User: The target is a bacterial DUF1905 domain-containing protein: MKNEGMKFEFSAKPYHYSATEGMVGWVFVSLPKEISIDIRNIFKCLEEGWGRLKVTAIIGNTQWQTAIWFDTKQDTYLLPLKAAVRKKECIELNKPLQVIVCV
The starting binder is a nanobody: EVQLLESGGGLVQPGGSLRLSCAASGFTISNYHMSWVRQAPGKGPEWVSGIDYVKGNTYYADSVKGRFTISRDNSKNTLYLQMNSLRAEDTAVYYCARTLMPFDDGGYLTDYRGQGTLVTVSS

The two are predicted to dock like this:
Amino acid sequence: MKNEGMKFEFSAKPYHYSATEGMVGWVFVSLPKEISIDIRNIFKCLEEGWGRLKVTAIIGNTQWQTAIWFDTKQDTYLLPLKAAVRKKECIELNKPLQVIVCV
Amino acid sequence: EVQLLESGGGLVQPGGSLRLSCAASGFTISNYHMSWVRQAPGKGPEWVSGIDYVKGNTYYADSVKGRFTISRDNSKNTLYLQMNSLRAEDTAVYYCARTLMPFDDGGYLTDYRGQGTLVTVSS
């Protein structure tokens, strides 16, 4: 990737984010709270509509352009893990996953 | 405790107007993204409109653009949906929802919604 942004590396366990309206199957990792606060303090001015913050995500051998969103309920950023990425990297729910997010 | 209470639904003729209200309690509405979602009989939920917490930007499904207007009154902790030029296909139970983020092609992740208010558009 040509992106030279700040890198944040962390471990997180992928989980289903439950929705009551039948939105089952959405999978996320939460960025650690300290990292989330640091990112927001530095980059809040770049948040787009819906609080979208553009990032490059890296998991294993997969690097892709995506976004994180700040969840004011938890005070953490959420990174969605699309099905294609989960399949390619054999990502399992509730298992530690090493993630890099470049902002 | 988070609560969302919709009101303002009813029976209206095609071409008519209704204004829906959603009174929120247990949280400050301006700190969250909010949406209206509707569910017609026998169909799945359809996202209708949203307002974000960033700058109060508003968003609309193509099926309602130009006819519906979402707004909020932060002093009353209340969300509104002004529905004009109503059509039979707008008939549905309308839910107020607290939204975390847009997701995938038109999907929206919500963590709370109200019990809904019925809008029936019929001649």
How does it sit on the target?

Reply: Every structure and binding effect here is a model prediction, not an experimental finding. Numbering runs sequentially along each chain, without an antibody scheme.

The binder's His33, Asp52, Tyr59, Thr99, Pro102 and Tyr108 gather around target Trp50, a loop residue. In CDR3, Met101 rests against the target's strand residues Phe28 and Trp69. CDR1 meets target Thr72, and framework Arg113 forms a salt bridge with target Glu21.

User: Binder Tyr32 touches target Thr72, Tyr53 hydrogen-bonds to target Arg40, and Asp104 meets target Trp26 and Lys82. Do Y32L, Y53F and D104K strengthen or weaken the complex?

Reply: They are predicted to weaken it, so the starting design remains the parent sequence, the best so far. No reliable pose emerges. Losing the Tyr53 hydroxyl and replacing a salt bridge to target Lys82 with like charges could both hurt.

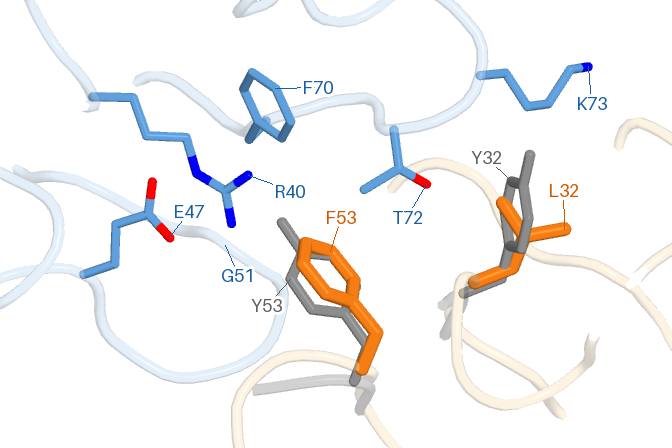
Y53F and Y32L near target Arg40 and Thr72, with old side chains gray, new ones orange and target residues blue. In every panel, a dashed line is a polar contact in that particular model; the text follows the consensus of the predictions, so the two can differ.

User: Binder Asn31 has a backbone hydrogen bond to target Thr72, Val54 grazes target Glu48, Trp50 and Gly51, and Pro102 lies against that tryptophan. Where does the N31S, V54D, P102F variant land?

Reply: Above the parent sequence in predicted binding, and it takes over. Ser31 keeps the bond, while Phe102 retains target Trp50 and adds a backbone hydrogen bond to target Trp69. Binder Met101 gains target Leu78, and Asp104 pairs with target Arg52. A better-seated CDR3 may outweigh some lost packing and Asp54's closeness to the negative target Glu47.

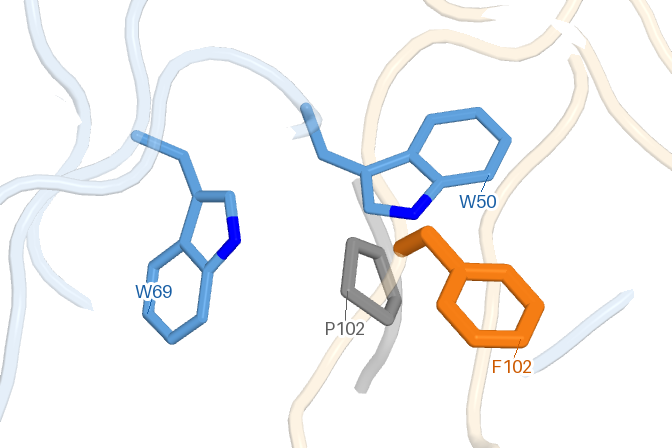
P102F with target Trp50 and Trp69.

User: In CDR3, Leu100 touches target Tyr17 and Lys73, Asp104 pairs with target Arg52, and Gly107 skims target Met23. Any binding penalty from L100A, D104P and G107R?

Reply: None; the prediction is a bonus, and all three carry forward. Ala100 keeps target Tyr17, Pro104 touches target Arg52 without the salt bridge, and Arg107 lies against target Met23 and Trp26. Arginine's reach and proline's rigidity may help, though neither is isolated.

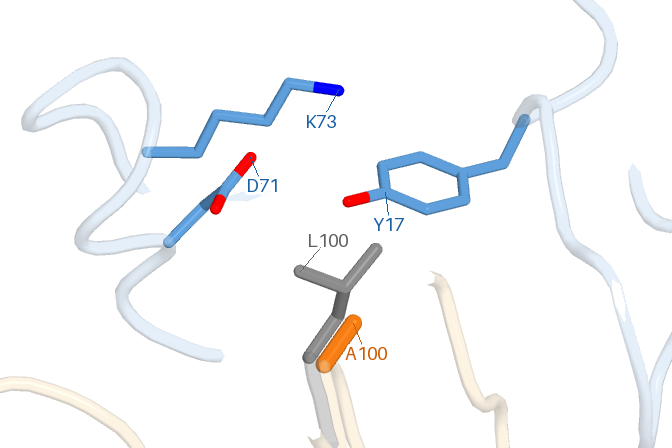
L100A with target Tyr17, Asp71 and Lys73.

User: Binder Asp54 sits near target Glu47, Arg107 covers target Met23 and Trp26, and Thr110's backbone bonds to target Thr20 and Glu21. Do D54V, R107G and T110A strengthen or weaken the complex?

Reply: They weaken it greatly in the prediction and are dropped. The binder cannot be placed reliably. Since alanine can still make backbone bonds, the reversions at 54 and 107 seem the likelier causes.

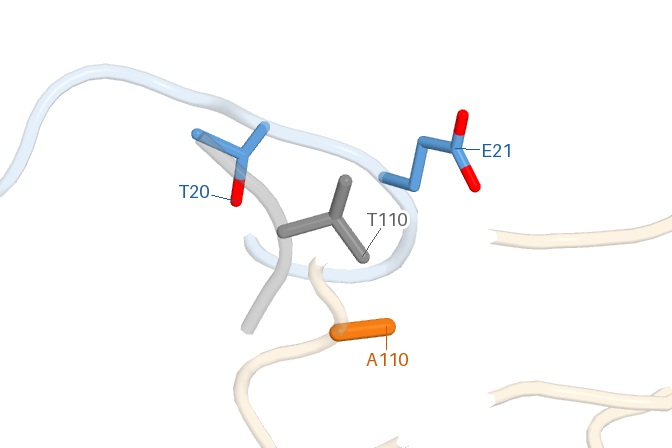
T110A with target Thr20 and Glu21.

User: Ile51 in CDR2 hardly reaches target Trp50. Where does I51N land relative to the parent sequence?

Reply: Above it, as modelled, so it is kept. Asn51 is just as peripheral, but binder Tyr53 gains a hydrogen bond to target Thr72, and Lys55 meets target Gly49. The benefit may come indirectly, through the shape of CDR2.

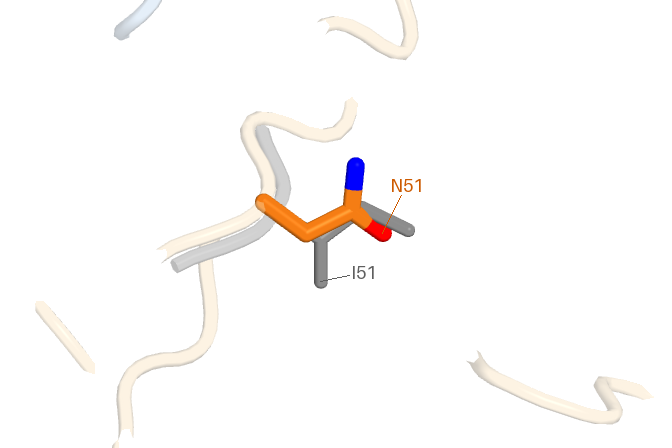
I51N, with no target residue close enough to draw.

User: Binder Gly50 also just brushes target Trp50. Any penalty from G50Y?

Reply: Yes, a large predicted penalty, so glycine stays. There is no dependable pose; perhaps an aromatic ring has no room beside the tryptophan.

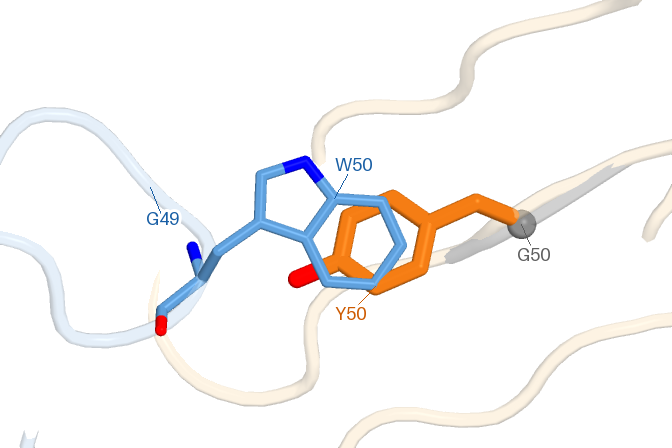
G50Y laid onto the earlier design's pose, with target Gly49 and Trp50.

User: Tyr108 in CDR3 lies against target Glu21 and Gly22 and bonds backbone to backbone with target Met23. Does Y108H strengthen or weaken the complex?

Reply: It sharply weakens the modelled complex and is discarded. The binder adopts a different pose, with His108 against target Trp50. Tyrosine may be needed to hold CDR3 along the target loop around Glu21.

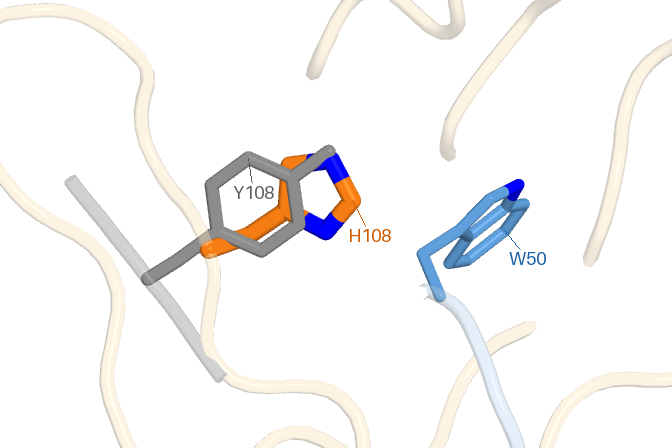
Y108H with target Trp50, the old binder laid onto the new pose.

User: Binder His33 hydrogen-bonds to the backbone of target Trp50 and Gly51, Ser35 grazes that tryptophan, and Thr110 holds target Thr20 and Glu21. Where does the H33Y, S35L, T110L variant land?

Reply: Far below the parent sequence in predicted binding, so it is dropped. Leu110 preserves the backbone bonds and Leu35 reaches target Trp50, but Tyr33 bonds only to target Gly51. Binder Asp52 loses its packing, and Tyr53 its bond to target Arg40. Extra bulk around the tryptophan may displace CDR2.

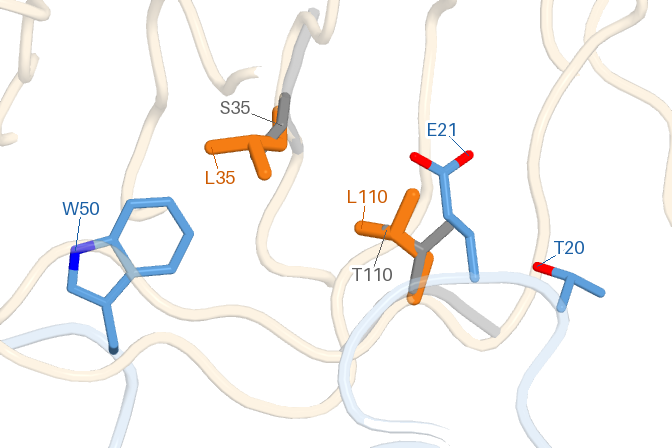
T110L and S35L with target Thr20, Glu21 and Trp50.

User: Binder Asp111 forms a salt bridge with target Lys73 but sits near the like-charged target Asp71. Any penalty from D111Q?

Reply: Yes, a heavy computed penalty, and aspartate stays. Gln111 hydrogen-bonds to target Tyr17 and Asp71 and still touches target Lys73. The salt bridge is apparently worth more than the new bonds and the relief from repulsion.

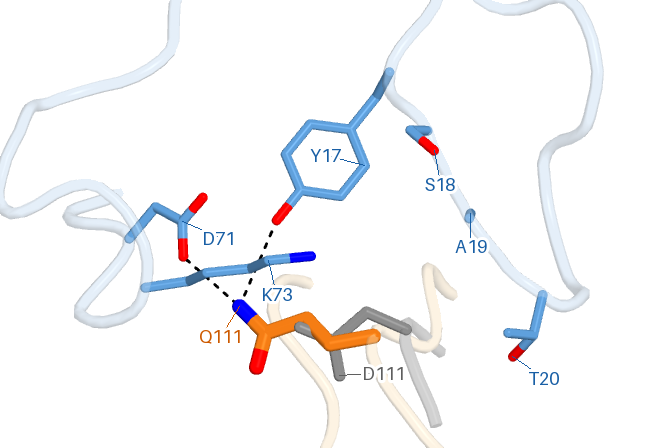
D111Q with target Tyr17, Asp71 and Lys73.

User: Back at binder Tyr108, along target Glu21 to Met23, does Y108F strengthen or weaken the complex?

Reply: It is predicted to weaken it severely, so tyrosine remains. No trustworthy pose results. Only the hydroxyl is removed, suggesting a polar role that neither phenylalanine nor the shorter histidine can fill.

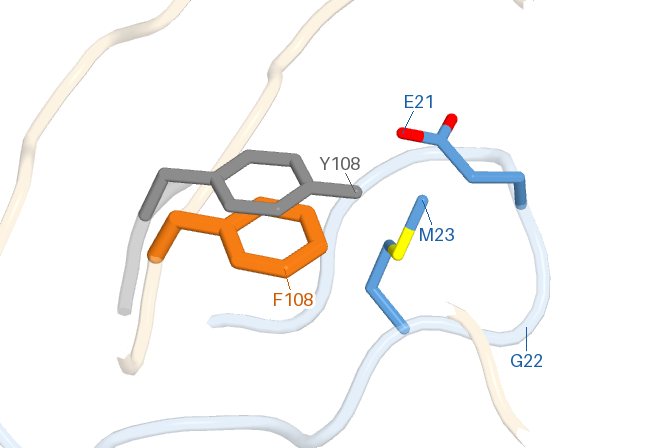
Y108F with target Glu21, Gly22 and Met23.

User: Binder Asp52 touches target Gly49 and Trp50, Lys55 touches the same glycine, and Arg107 covers target Met23 and Trp26. Where does the D52E, K55R, R107G variant land?

Reply: Far below the parent sequence, by prediction, and it is set aside. Glu52 keeps its packing and bonds to the backbone of target Trp50, while Arg55 bonds to that of target Glu47. However, Gly107 scarcely reaches target Met23, and binder Phe103 leaves target Pro80. Lost CDR3 packing is a plausible cause, though not isolated.

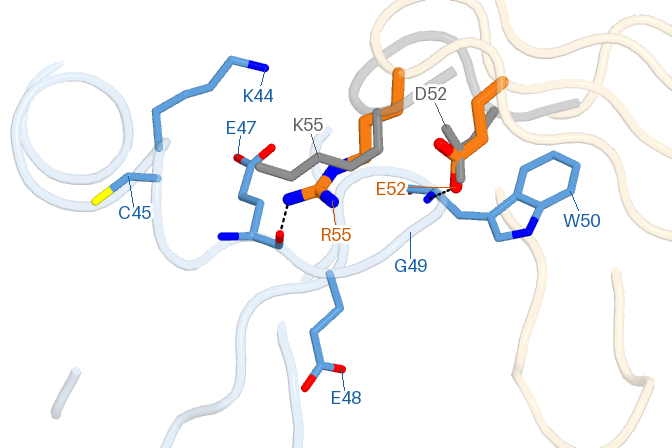
K55R and D52E with target Glu47, Gly49 and Trp50.

User: Binder Tyr108 and Thr110 line the target loop from Thr20 to Met23, and Asp111 pairs with target Lys73. Any penalty from Y108F, T110Q and D111K?

Reply: Yes, a large one is predicted, and none is kept. The pose is unresolved. Y108F is already costly alone, and Lys111 would probably repel target Lys73.

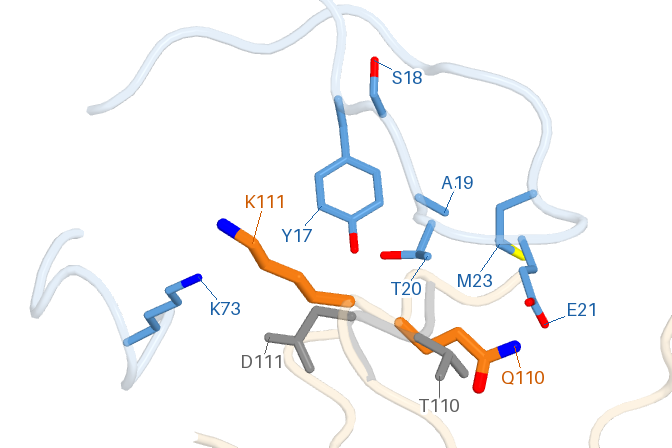
D111K and T110Q with target Thr20, Glu21 and Lys73.

User: Binder Gly50 skims target Trp50; Met101 contacts target Phe28, Trp69 and Leu78; and Leu109 contacts target Tyr17, Ala19, Met23 and Phe28. Do G50Y, M101I and L109W strengthen or weaken the complex?

Reply: They greatly weaken predicted binding, so the parent sequence stands. No convincing pose is found. G50Y could account for this by itself, leaving the other mutations hard to judge.

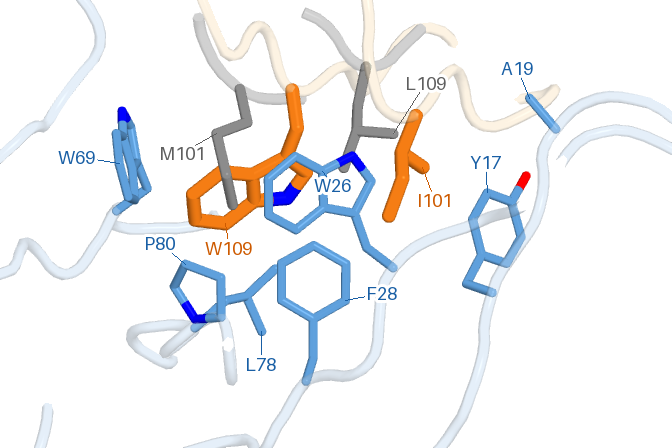
L109W and M101I with target Tyr17, Phe28, Trp69 and Leu78.

User: Binder Asn51 grazes target Trp50, Asp54 now bonds to the backbone of target Trp50 and Gly51, and Phe102 engages target Trp50 and Trp69. Where does reverting them with N51I, D54V and F102P land?

Reply: Far below the parent sequence in the prediction, so the reversions are dropped. The pose shifts. Ile51 stays peripheral, Val54 touches target Glu47 and Glu48, and Pro102 meets both tryptophans without the backbone bond. Binder Ser31 and Tyr53 lose their bonds to target Thr72. Valine's nonpolar side chain and proline's missing backbone NH may both undermine the fit.

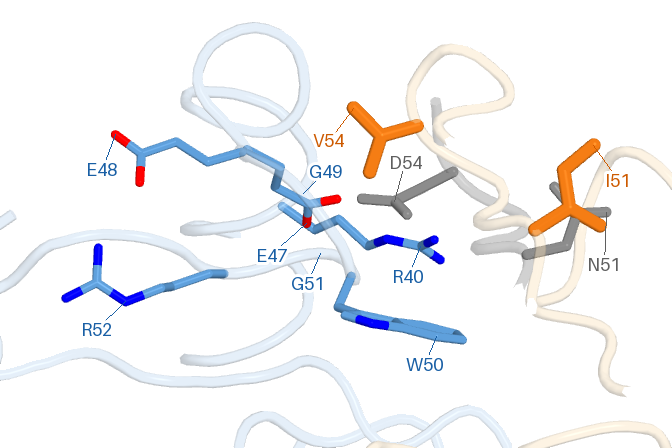
D54V and N51I with target Glu47, Glu48, Trp50 and Gly51.

User: Lys55 in CDR2 rests against target Gly49. Any penalty from K55L?

Reply: Yes, a steep modelled penalty, so lysine stays. Leu55 makes only glancing contact with target Glu47, Glu48 and Gly49, and binder Asp111 loses its salt bridge to target Lys73. A long, positive side chain probably suits this acidic loop better than a hydrophobic one.

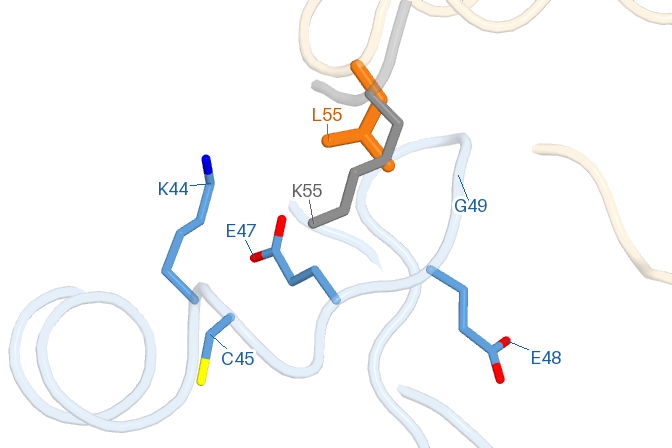
K55L with target Glu47, Glu48 and Gly49.

User: Binder Met101 sits on target Phe28, Trp69 and Leu78, Phe102 on target Trp50, and Thr110 along target Thr20 and Glu21. Do M101I, F102L and T110A strengthen or weaken the complex?

Reply: They strengthen it in the prediction and are kept. Ile101 holds the same hydrophobic patch and adds target Met23. Leu102 preserves the packing on target Trp50 and the backbone bond to target Trp69, and Ala110 keeps its backbone bonds. Binder Asp54 gains a salt bridge to target Arg40 as Tyr53 lets go of it. Branched isoleucine may fill the patch better, but the credit belongs to the set.

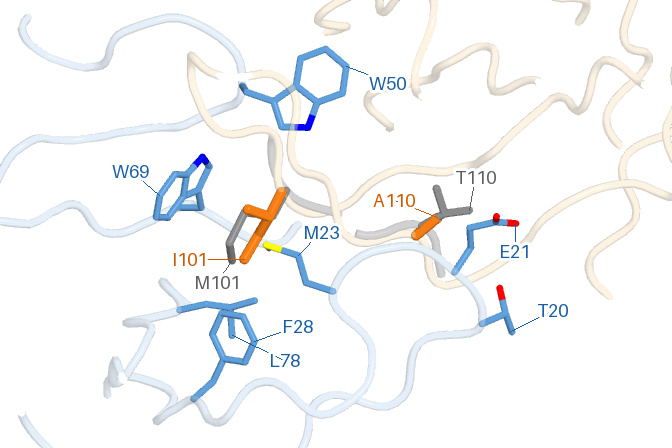
M101I and T110A with target Thr20, Glu21, Met23, Phe28, Trp69 and Leu78.

User: Which design is best overall?

Reply: That variant, which has a confidently modelled interface and is predicted to bind far better than the start. It carries N31S, I51N, V54D, L100A, M101I, P102L, D104P, G107R and T110A.
Its sequence is: EVQLLESGGGLVQPGGSLRLSCAASGFTISSYHMSWVRQAPGKGPEWVSGNDYDKGNTYYADSVKGRFTISRDNSKNTLYLQMNSLRAEDTAVYYCARTAILFPDGRYLADYRGQGTLVTVSS

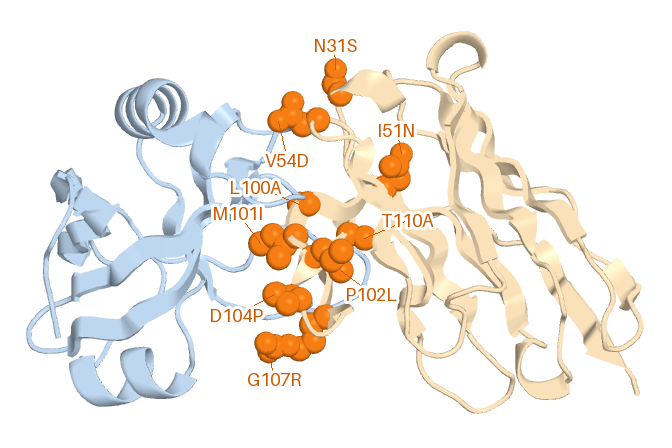
The whole final complex, target pale blue and binder pale orange, with side chains that differ from the start as orange spheres.

User: What does this target want from a binder?

Reply: The predictions favor hydrophobic side chains at binder 101 and 109 against the patch around target Met23 and Phe28, with Arg107 reaching target Trp26. They favor surrounding target Trp50 with binder His33, Asp52, Tyr59 and leucine or phenylalanine at 102, with Asn51 apparently helping indirectly.

Along the target loop at Glu21, they favor binder Tyr108, which hydrogen-bonds to that glutamate in the final model, while position 110 works mainly through its backbone. They also favor matched charges: binder Asp54 with target Arg40 and Lys44, Lys55 beside target Glu47 and Glu48, and Asp111 with target Lys73.

They argue against tyrosine at binder 50, histidine or phenylalanine at 108, and removing the charge at 55 or 111. Extra bulk at 33 and 35, valine at 54 and glycine at 107 also look unfavorable, though that evidence comes only from combined mutations.